# Side-chain swaps in a minibinder against a DUF2726 protein

The binder covers a mostly helical surface of a DUF2726 domain-containing protein from Enterobacteriaceae. Two stretches of the target chain form this surface, one near the N terminus that runs into a short loop and one near the C terminus. Together they present a mixture of aromatic, aliphatic and charged side chains.

Target sequence: MDTKLRQLMSDEELEFFSHLTRLCPEGMIPLARIKLTEFVFPLAEYGTDLFYHDFKELNKLTVPFLIYSFKKKKPVCVIYYLKDNKVGFNDSLESWLENCQISLFKIESPKDLYLNEDFLSVLEGE

Starting binder, 71 residues: LERFIELILDDEDDERRIKRLTRIIVRVLRRRAREGGGETAKEYYNEFFDILNNEDFDAESLARFLQRLLQ

A model of the two together, with the target as the first chain:
Amino acid sequence: MDTKLRQLMSDEELEFFSHLTRLCPEGMIPLARIKLTEFVFPLAEYGTDLFYHDFKELNKLTVPFLIYSFKKKKPVCVIYYLKDNKVGFNDSLESWLENCQISLFKIESPKDLYLNEDFLSVLEGE
Amino acid sequence: LERFIELILDDEDDERRIKRLTRIIVRVLRRRAREGGGETAKEYYNEFFDILNNEDFDAESLARFLQRLLQ
């Protein structure tokens, strides 16, 4: 089987990611393209029909960007870069993340990231 | 204060210099926004972002901007 390299992020996404990298303090790191079920599970009891139904719904999503905290051992926020709406968004995502104390930010441009006090406050959260 | 900027610029790691200066600038701009109002802070954020979008930007460009902010 012959293979070739595929660019993981567009040039625009790479630029956005570089801003996240610059803004992160020691002890936090941005990550890209993380499947939601890597860090969010249904509350329903494992092994029940409800668990598998809810898991199937969560398993449809990959979040484009998140900030991980090594101290808290979890993501502290998820960031959607709204340049392209094809990134698999679900209207319930904000509430699912809120149940896990994970903030959701929707950012239209890299400049808006630097103006978002709530986002910048999450990065100072110690 | 200027001594602290000089210590940051002495670091051989360009990415670390830029990250440290970016973090300090953002902290200073947030403080000024709380003290002086959002419109003045917004103008400084615009200038800062213009520096970051310049393909020739470097740690020294950020350091000069920070020095102006601290005056």
């Amino acid at each position: 089987m012959d293979t070739k390299l595929r660019q993981l992020m567009s040039d625009e996404e790479l630029e956005f990611f570089s801003h996240l990298t610059r803004l992160c303090p020691e002890g936090m790191i941005p990550l890209a393209r993380i499947k939601l079920t890597e860090f969010v599970f249904p509350l329903a009891e494992y092994g029940t029909d409800l668990f598998y139904h809810d898991f199937k719904e969560l398993n449809k999503l990959t979040v484009p960007f998140l900030i991980y905290s090594f101290k808290k051992k979890k993501p502290v926020c998820v960031i959607y870069y709204l340049k392209d709406n094809k990134v698999g968004f679900n209207d319930s995502l904000e509430s699912w993340l809120e149940n896990c104390q994970i903030s959701l930010f929707k950012i239209e441009s890299p400049k808006d990231l630097y103006l978002n006090e709530d986002f910048l406050s999450v990065l100072e959260g110690e | 204060l200027e001594r602290f900027i000089e210590l940051i610029l002495d670091d051989e790691d360009d990415e670390r210099r830029i990250k440290r200066l970016t973090r300090i600038i953002v902290r200073v701009l947030r403080r000024r926004a709380r003290e002086g109002g959002g419109e003045t802070a917004k103008e400084y954020y615009n200038e800062f972002f213009d520096i970051l979008n310049n393909e020739d930007f470097d740690a020294e460009s950020l350091a000069r901007f920070l020095q102006r902010l601290l005056q």

In the starting design, the binder's helix 2 runs from target R22 and P25 to target E117, L120 and E124. Its helix 3 lies against target H19, P110, K111, Y114 and L115. All structures and binding effects described here come from computation, and none is measured. Each round applies a set of swaps to the reference, meaning the best design so far, and is compared with it.

## Helices 2 and 3 around target R22 and Y114

Round 1 swaps I to T at position 18, K to R at position 19 and L to D at position 52. The modelled interaction gets weaker, and the starting design remains the reference. In that design, binder I18 grazes target R22, binder K19 rests on R22 and hydrogen bonds to the backbone of target C24, and binder L52 lies against target Y114. The variant has no reliable placement, so its contacts are unknown. A carboxylate beside the tyrosine ring may be costly, but the three swaps cannot be separated.

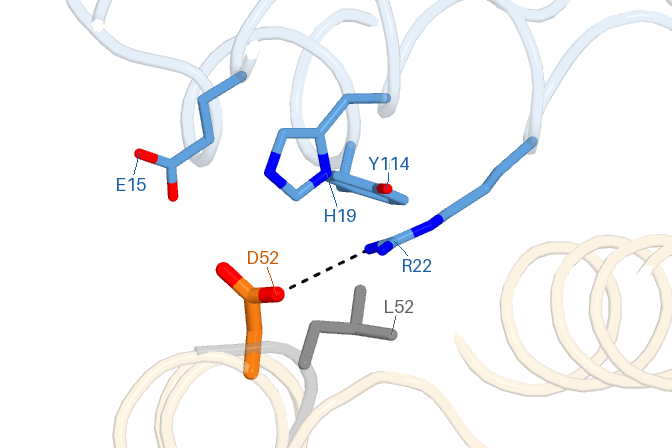
The L to D swap at binder position 52, with the old side chain in gray, the new one in orange and target E15, H19, R22 and Y114 in blue. Dashes in these pictures mark polar contacts in a single prediction; the text counts only contacts that most of the models share.

Round 2 combines R to F at position 30 with Y to L at position 45. The predicted effect is negative, and neither swap is kept. Binder R30 forms salt bridges with target E117 and E124 and a hydrogen bond with S121, while binder Y45 contacts target Y114 and L115. The variant's position on the target is uncertain. Phenylalanine can make none of the arginine's polar interactions, which suggests a poor match to this acidic patch.

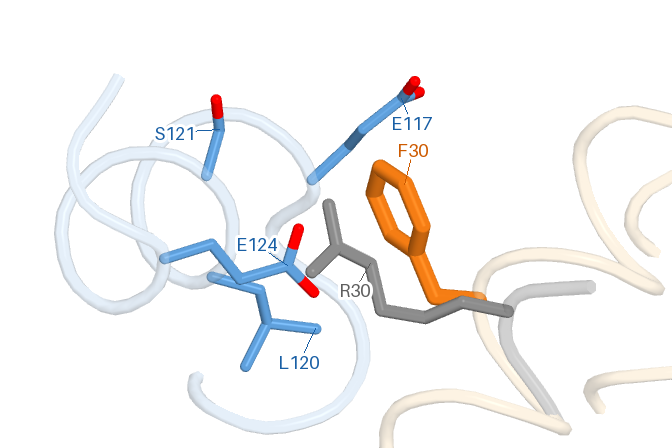
The R to F swap at binder position 30, with target E117, L120, S121 and E124.

In round 3, R to F at position 23 and F to E at position 49 are predicted to be harmful, leaving the reference unchanged. Binder R23 hydrogen bonds to the backbone of target L23 and leans on P25. Binder F49 sits among target H19, P110, K111 and Y114. No dependable complex emerges for the variant. Plausibly, the pair removes a hydrogen bond donor at one site and puts a charge where a ring packs at the other.

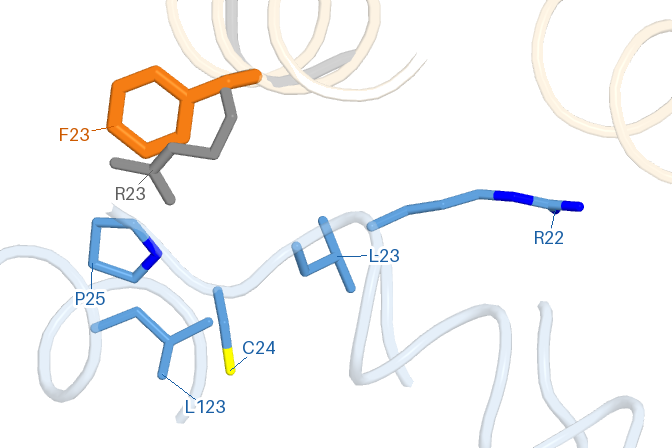
The R to F swap at binder position 23, laid onto the earlier design's pose, with target R22, L23, C24, P25 and L123.

Round 4 swaps K to Q at position 19, Y to L at position 45 and L to Q at position 52. Computed binding goes up, and this design becomes the reference. Binder Q19 still rests on target R22, but its backbone hydrogen bond is to target T21 instead of C24. Binder L45 keeps the contacts with target Y114 and L115. Binder Q52 hydrogen bonds to target R22 and Y114, which leucine cannot do. Elsewhere, binder I18 settles against target R22, and binder R30 loses its bond to target S121.

Neutral amides may suit the surroundings of an arginine, since they offer hydrogen bonds without repelling it, although no single swap can be credited. The success of a design containing L45 also points to position 30 as the likelier problem in round 2.

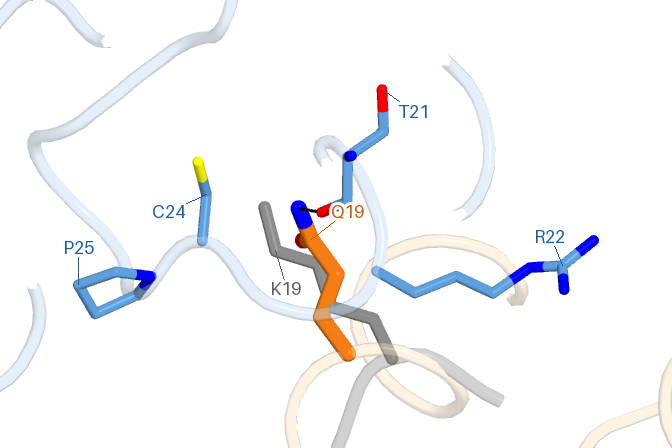
The K to Q swap at binder position 19, with target T21, R22, C24 and P25.

## The target's loop and acidic edge

Round 5 swaps R to H at position 16, R to K at position 20 and T to L at position 22. The modelled interaction gets much weaker, and the round 4 design stays in place. In the reference, binder R16 forms a salt bridge with target E26, binder R20 only brushes E26, and binder T22 contacts target R22. The variant cannot be placed with confidence. A mostly uncharged histidine probably gives up the salt bridge, and leucine may be too bulky for the threonine's space.

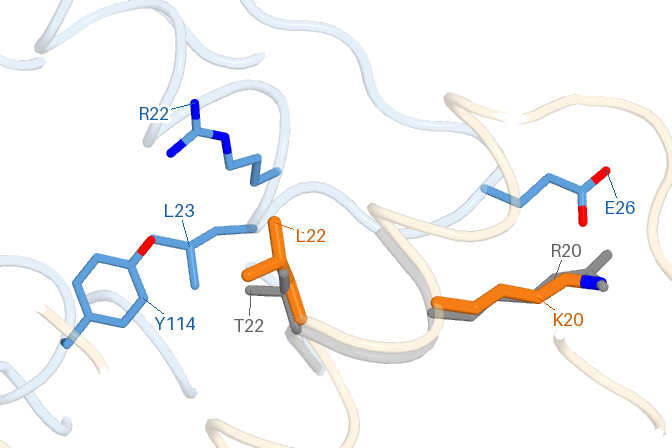
The T to L swap at binder position 22 and R to K at position 20, laid onto the earlier design's pose, with target R22, L23, E26 and Y114.

With R to M at position 16 and R to Y at position 23 in round 6, computed binding goes down, and both swaps are dropped. Binder M16 still touches target E26 but cannot form the salt bridge. Binder Y23 keeps the contact with target P25 but loses the hydrogen bond to the backbone of target L23. A new salt bridge between binder R27 and target E124 apparently does not compensate. Packing alone seems a poor substitute for the polar contacts along this loop.

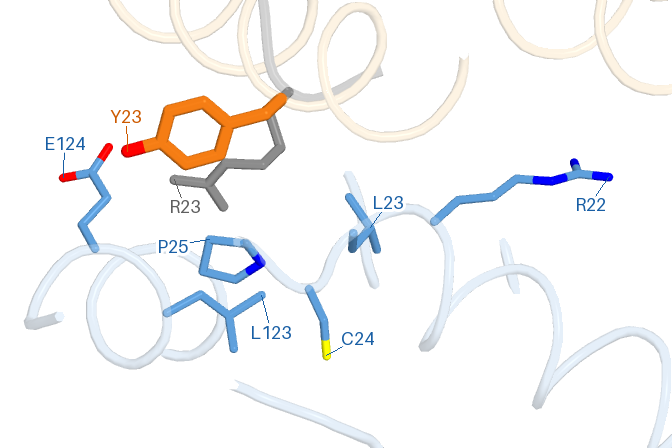
The R to Y swap at binder position 23, with target R22, L23, C24, P25, L123 and E124.

Round 7 pairs R to F at position 30 with F to W at position 57. The predicted effect is strongly negative, so the reference stands. Binder R30 pairs with target E117 and E124, and binder F57, in a loop, lies against target R22. The variant's contacts are unresolved. Phenylalanine at position 30 has now lost with two different partner swaps, consistent with a need for positive charge there. The larger tryptophan may add a cost of its own.

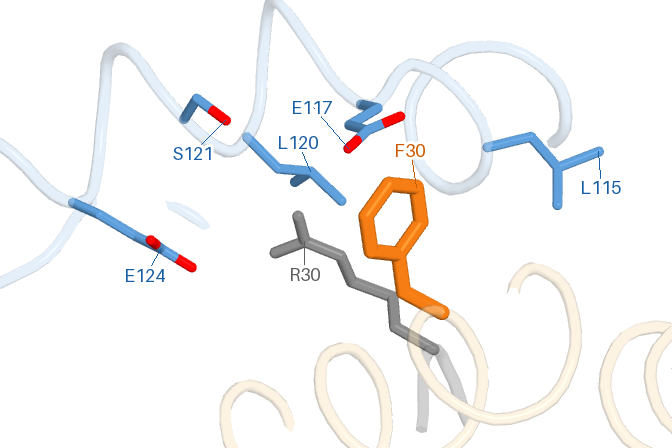
The R to F swap at binder position 30, with target L115, E117, L120, S121 and E124.

## Side chains flanking target R22 and Y114

Round 8 swaps F to Y at position 48 and Q to L at position 52. The pair is predicted to be harmless but brings no gain, and it is not carried forward. Binder Y48 contacts target Y114 as phenylalanine does. Binder L52 loses the glutamine's hydrogen bonds and only skims target H19 and R22, while binder F57 loses its contact with R22. These losses do not explain the level outcome. Either Y48 offsets them or the Q52 hydrogen bonds matter less than the structure suggests.

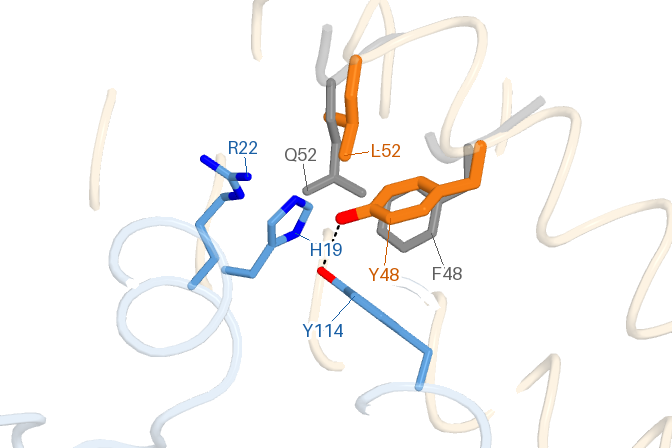
The Q to L swap at binder position 52 and F to Y at position 48, with target H19, R22 and Y114.

Round 9 introduces T to Q at position 22, R to M at position 23 and F to Q at position 57. Computed binding falls sharply, and all three are discarded. In the reference, binder T22 and F57 both contact target R22, and binder R23 bonds to the neighboring target backbone. The variant has no trustworthy fit. Disturbing several contacts with this short segment at once may be more than the interface tolerates.

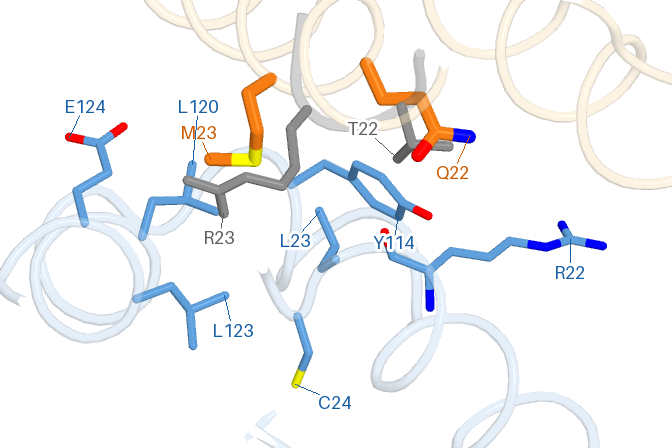
The R to M swap at binder position 23 and T to Q at position 22, with target R22, L23, C24, Y114, L120, L123 and E124.

In round 10, F to I at position 48 and F to Q at position 49 are predicted to be very harmful, and the reference is retained. Both binder rings contact target Y114, with F49 also reaching target H19, P110 and K111. The variant's placement is unreliable. Because F49 has the broader footprint, replacing it with a polar amide is the more plausible cause, though this round cannot establish that.

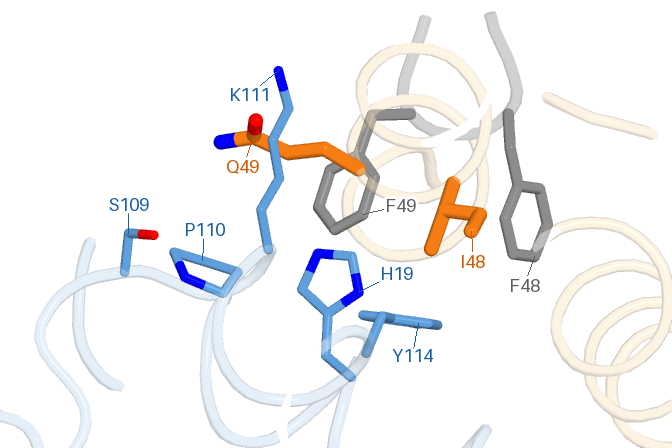
The F to Q swap at binder position 49 and F to I at position 48, laid onto the earlier design's pose, with target H19, S109, P110, K111 and Y114.

## The target's K111 to L120 face

Round 11 swaps V to A at position 26 and N to D at position 46. The modelled interaction gets stronger, and both enter the reference. Binder A26 keeps the contact with target Y114 but no longer reaches L120. Binder D46 replaces a hydrogen bond to target K111 with a salt bridge. Binder T22 gains contacts with target L23 and Y114, and binder R27 pairs with target E124. The smaller alanine may let helix 2 sit closer, while aspartate complements the lysine's charge. Their separate shares are unknown.

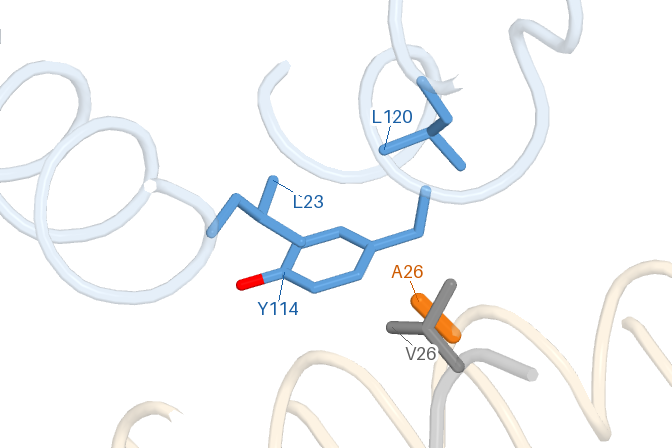
The V to A swap at binder position 26, with target L23, Y114 and L120.

For round 12, R to M at position 23 and F to M at position 49, the predicted effect is negative, and the round 11 design remains the reference. Binder M23 contacts target L23, L120 and L123, giving up the backbone hydrogen bond and the contact with P25. Binder Q19 shifts its hydrogen bond from the backbone of target T21 to that of L23 and picks up C24 and P25. Binder M49 touches the same target residues as phenylalanine. The loss may reflect the missing arginine, or a flexible chain filling the ring's space less well.

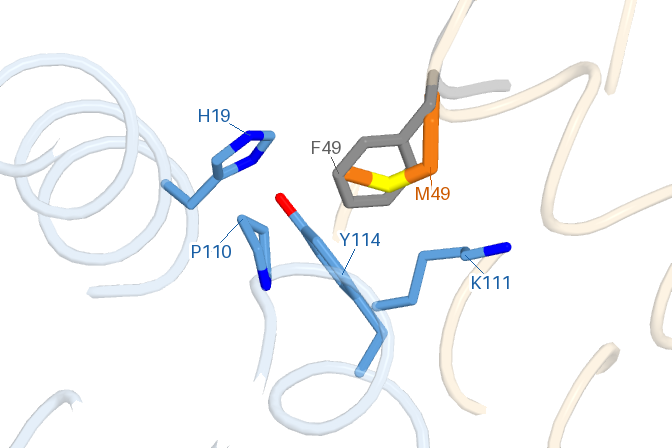
The F to M swap at binder position 49, with target H19, P110, K111 and Y114.

Round 13 swaps D to A at position 10 and F to V at position 48. The pair is predicted to be helpful and is carried forward. Position 10, in helix 1, has no persistent target contact before or after, and binder V48 loses the ring's contact with target Y114. Binder R30 gains a contact with target L115 and binder Q52 now also packs against target R22, while the salt bridge from binder R27 to target E124 disappears. The swapped residues' contacts do not explain the gain, which may be indirect. The ring at position 48 appears dispensable, strengthening the case against Q49 in round 10.

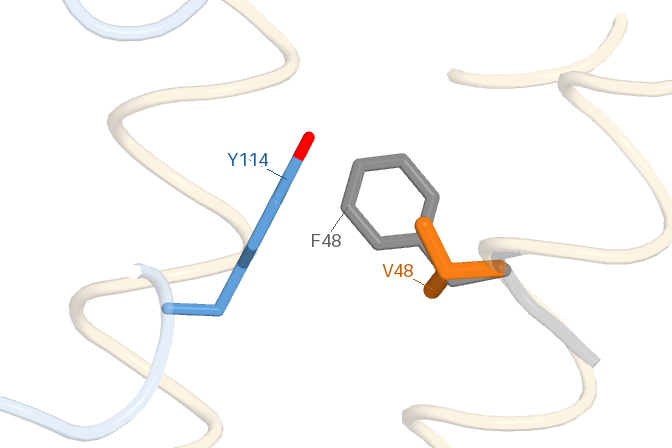
The F to V swap at binder position 48, with target Y114.

## The region near target P110 and the interface rim

Round 14 combines R to L at position 23, L to Y at position 45 and F to Y at position 49. The modelled interaction gets far weaker, and the round 13 design is kept. In that design, binder R23 bonds to the backbone of target L23, while binder L45 and F49 lie side by side against target K111 and Y114. No convincing complex is found for the variant. Leucine cannot supply the hydrogen bond, and the tyrosines may crowd this patch, although the starting design does accommodate Y45.

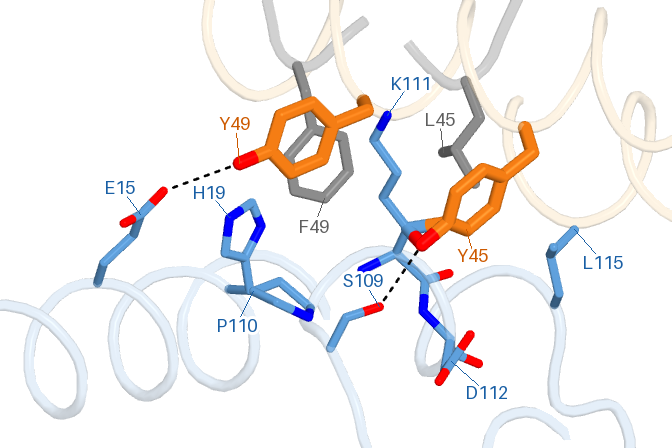
The L to Y swap at binder position 45 and F to Y at position 49, with target E15, H19, S109, P110, K111, D112 and L115.

Round 15 swaps E to N at position 15 and F to Y at position 49. Computed binding goes down steeply, and the reference is unchanged. Binder E15 makes only glancing contact with target T21, whereas binder F49 is surrounded by target H19, P110, K111 and Y114. The variant's contacts cannot be established. Y49 is common to this loss and the previous one, suggesting that the site has little room, or no suitable partner, for an added hydroxyl.

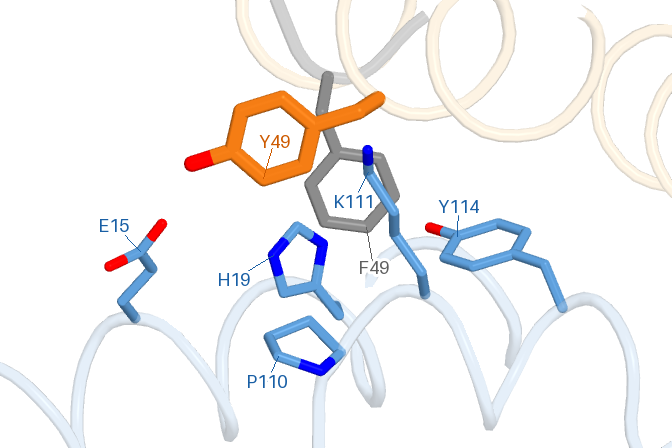
The F to Y swap at binder position 49, with target E15, H19, P110, K111 and Y114.

Round 16 swaps E to Q at position 15 and L to I at position 29. The predicted effect is positive, and the variant becomes the reference. Before and after, binder position 15 just brushes target T21, and binder position 29 just brushes target L115. The one gain is a contact between binder R30 and target Y114. These contacts leave the improvement largely unexplained, though a small adjustment of helix 2 is possible.

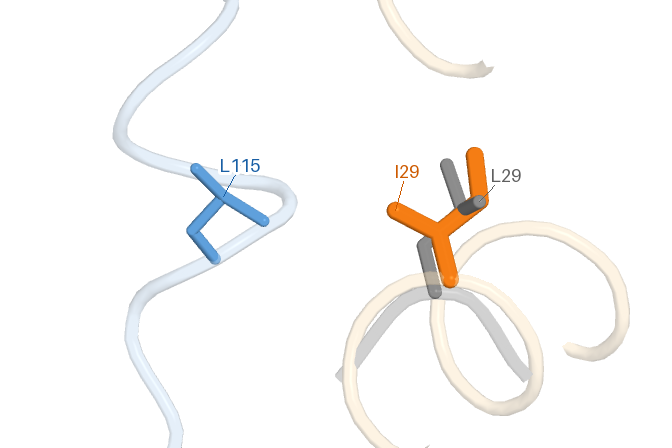
The L to I swap at binder position 29, with target L115.

## The resulting interface

The round 16 design is the best overall. It retains the swaps from rounds 4, 11, 13 and 16, its interface is confidently modelled, and its predicted binding is far stronger than that of the starting design.

Final binder: LERFIELILADEDDQRRIQRLTRIIARVIRRRAREGGGETAKEYLDEVFDIQNNEDFDAESLARFLQRLLQ

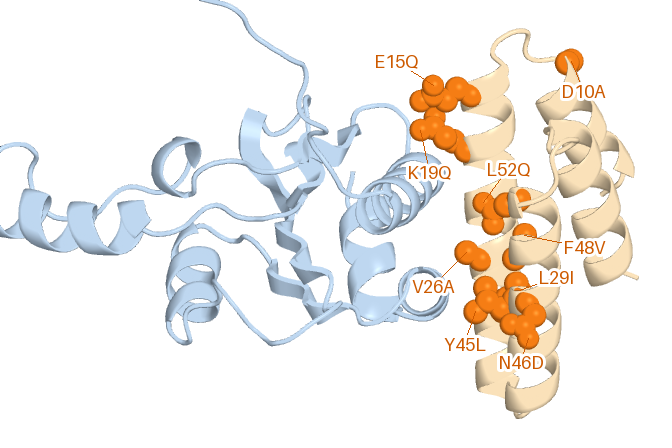
The whole final complex, with the target in pale blue, the binder in pale orange and the side chains that differ from the start as orange spheres.

## What the predictions favor

The predictions favor a nonpolar center around target Y114, built from binder F49, L45 and the small A26, with T22 alongside. Phenylalanine is preferred at position 49, where every design carrying E, Q, M or Y loses. Position 48 needs no aromatic ring.

Around this center, the modelled interface favors complementary charges. Binder D46 pairs with target K111, and binder R27 and R34 pair with target E124 and E117. Binder R30 is best retained. In the final design it lies along target Y114, L115, E117 and L120 and bonds to the backbone of Y114, so its value may lie in reach and hydrogen bonding as well as charge.

Near target R22, the favored arrangement has binder Q19 and R23 hydrogen bonding to the target backbone, with binder I18, T22 and F57 packed against the arginine. Binder Q52 bonds to target R22 and Y114, although leucine is tolerated there alongside Y48.

Because every round changes several residues, the cautions rest on recurring patterns. The predictions argue against replacing binder F49, putting aromatic or aliphatic residues in place of R23, and exchanging R30 for phenylalanine. More tentatively, they disfavor enlarging T22, replacing F57 or removing the charge of R16.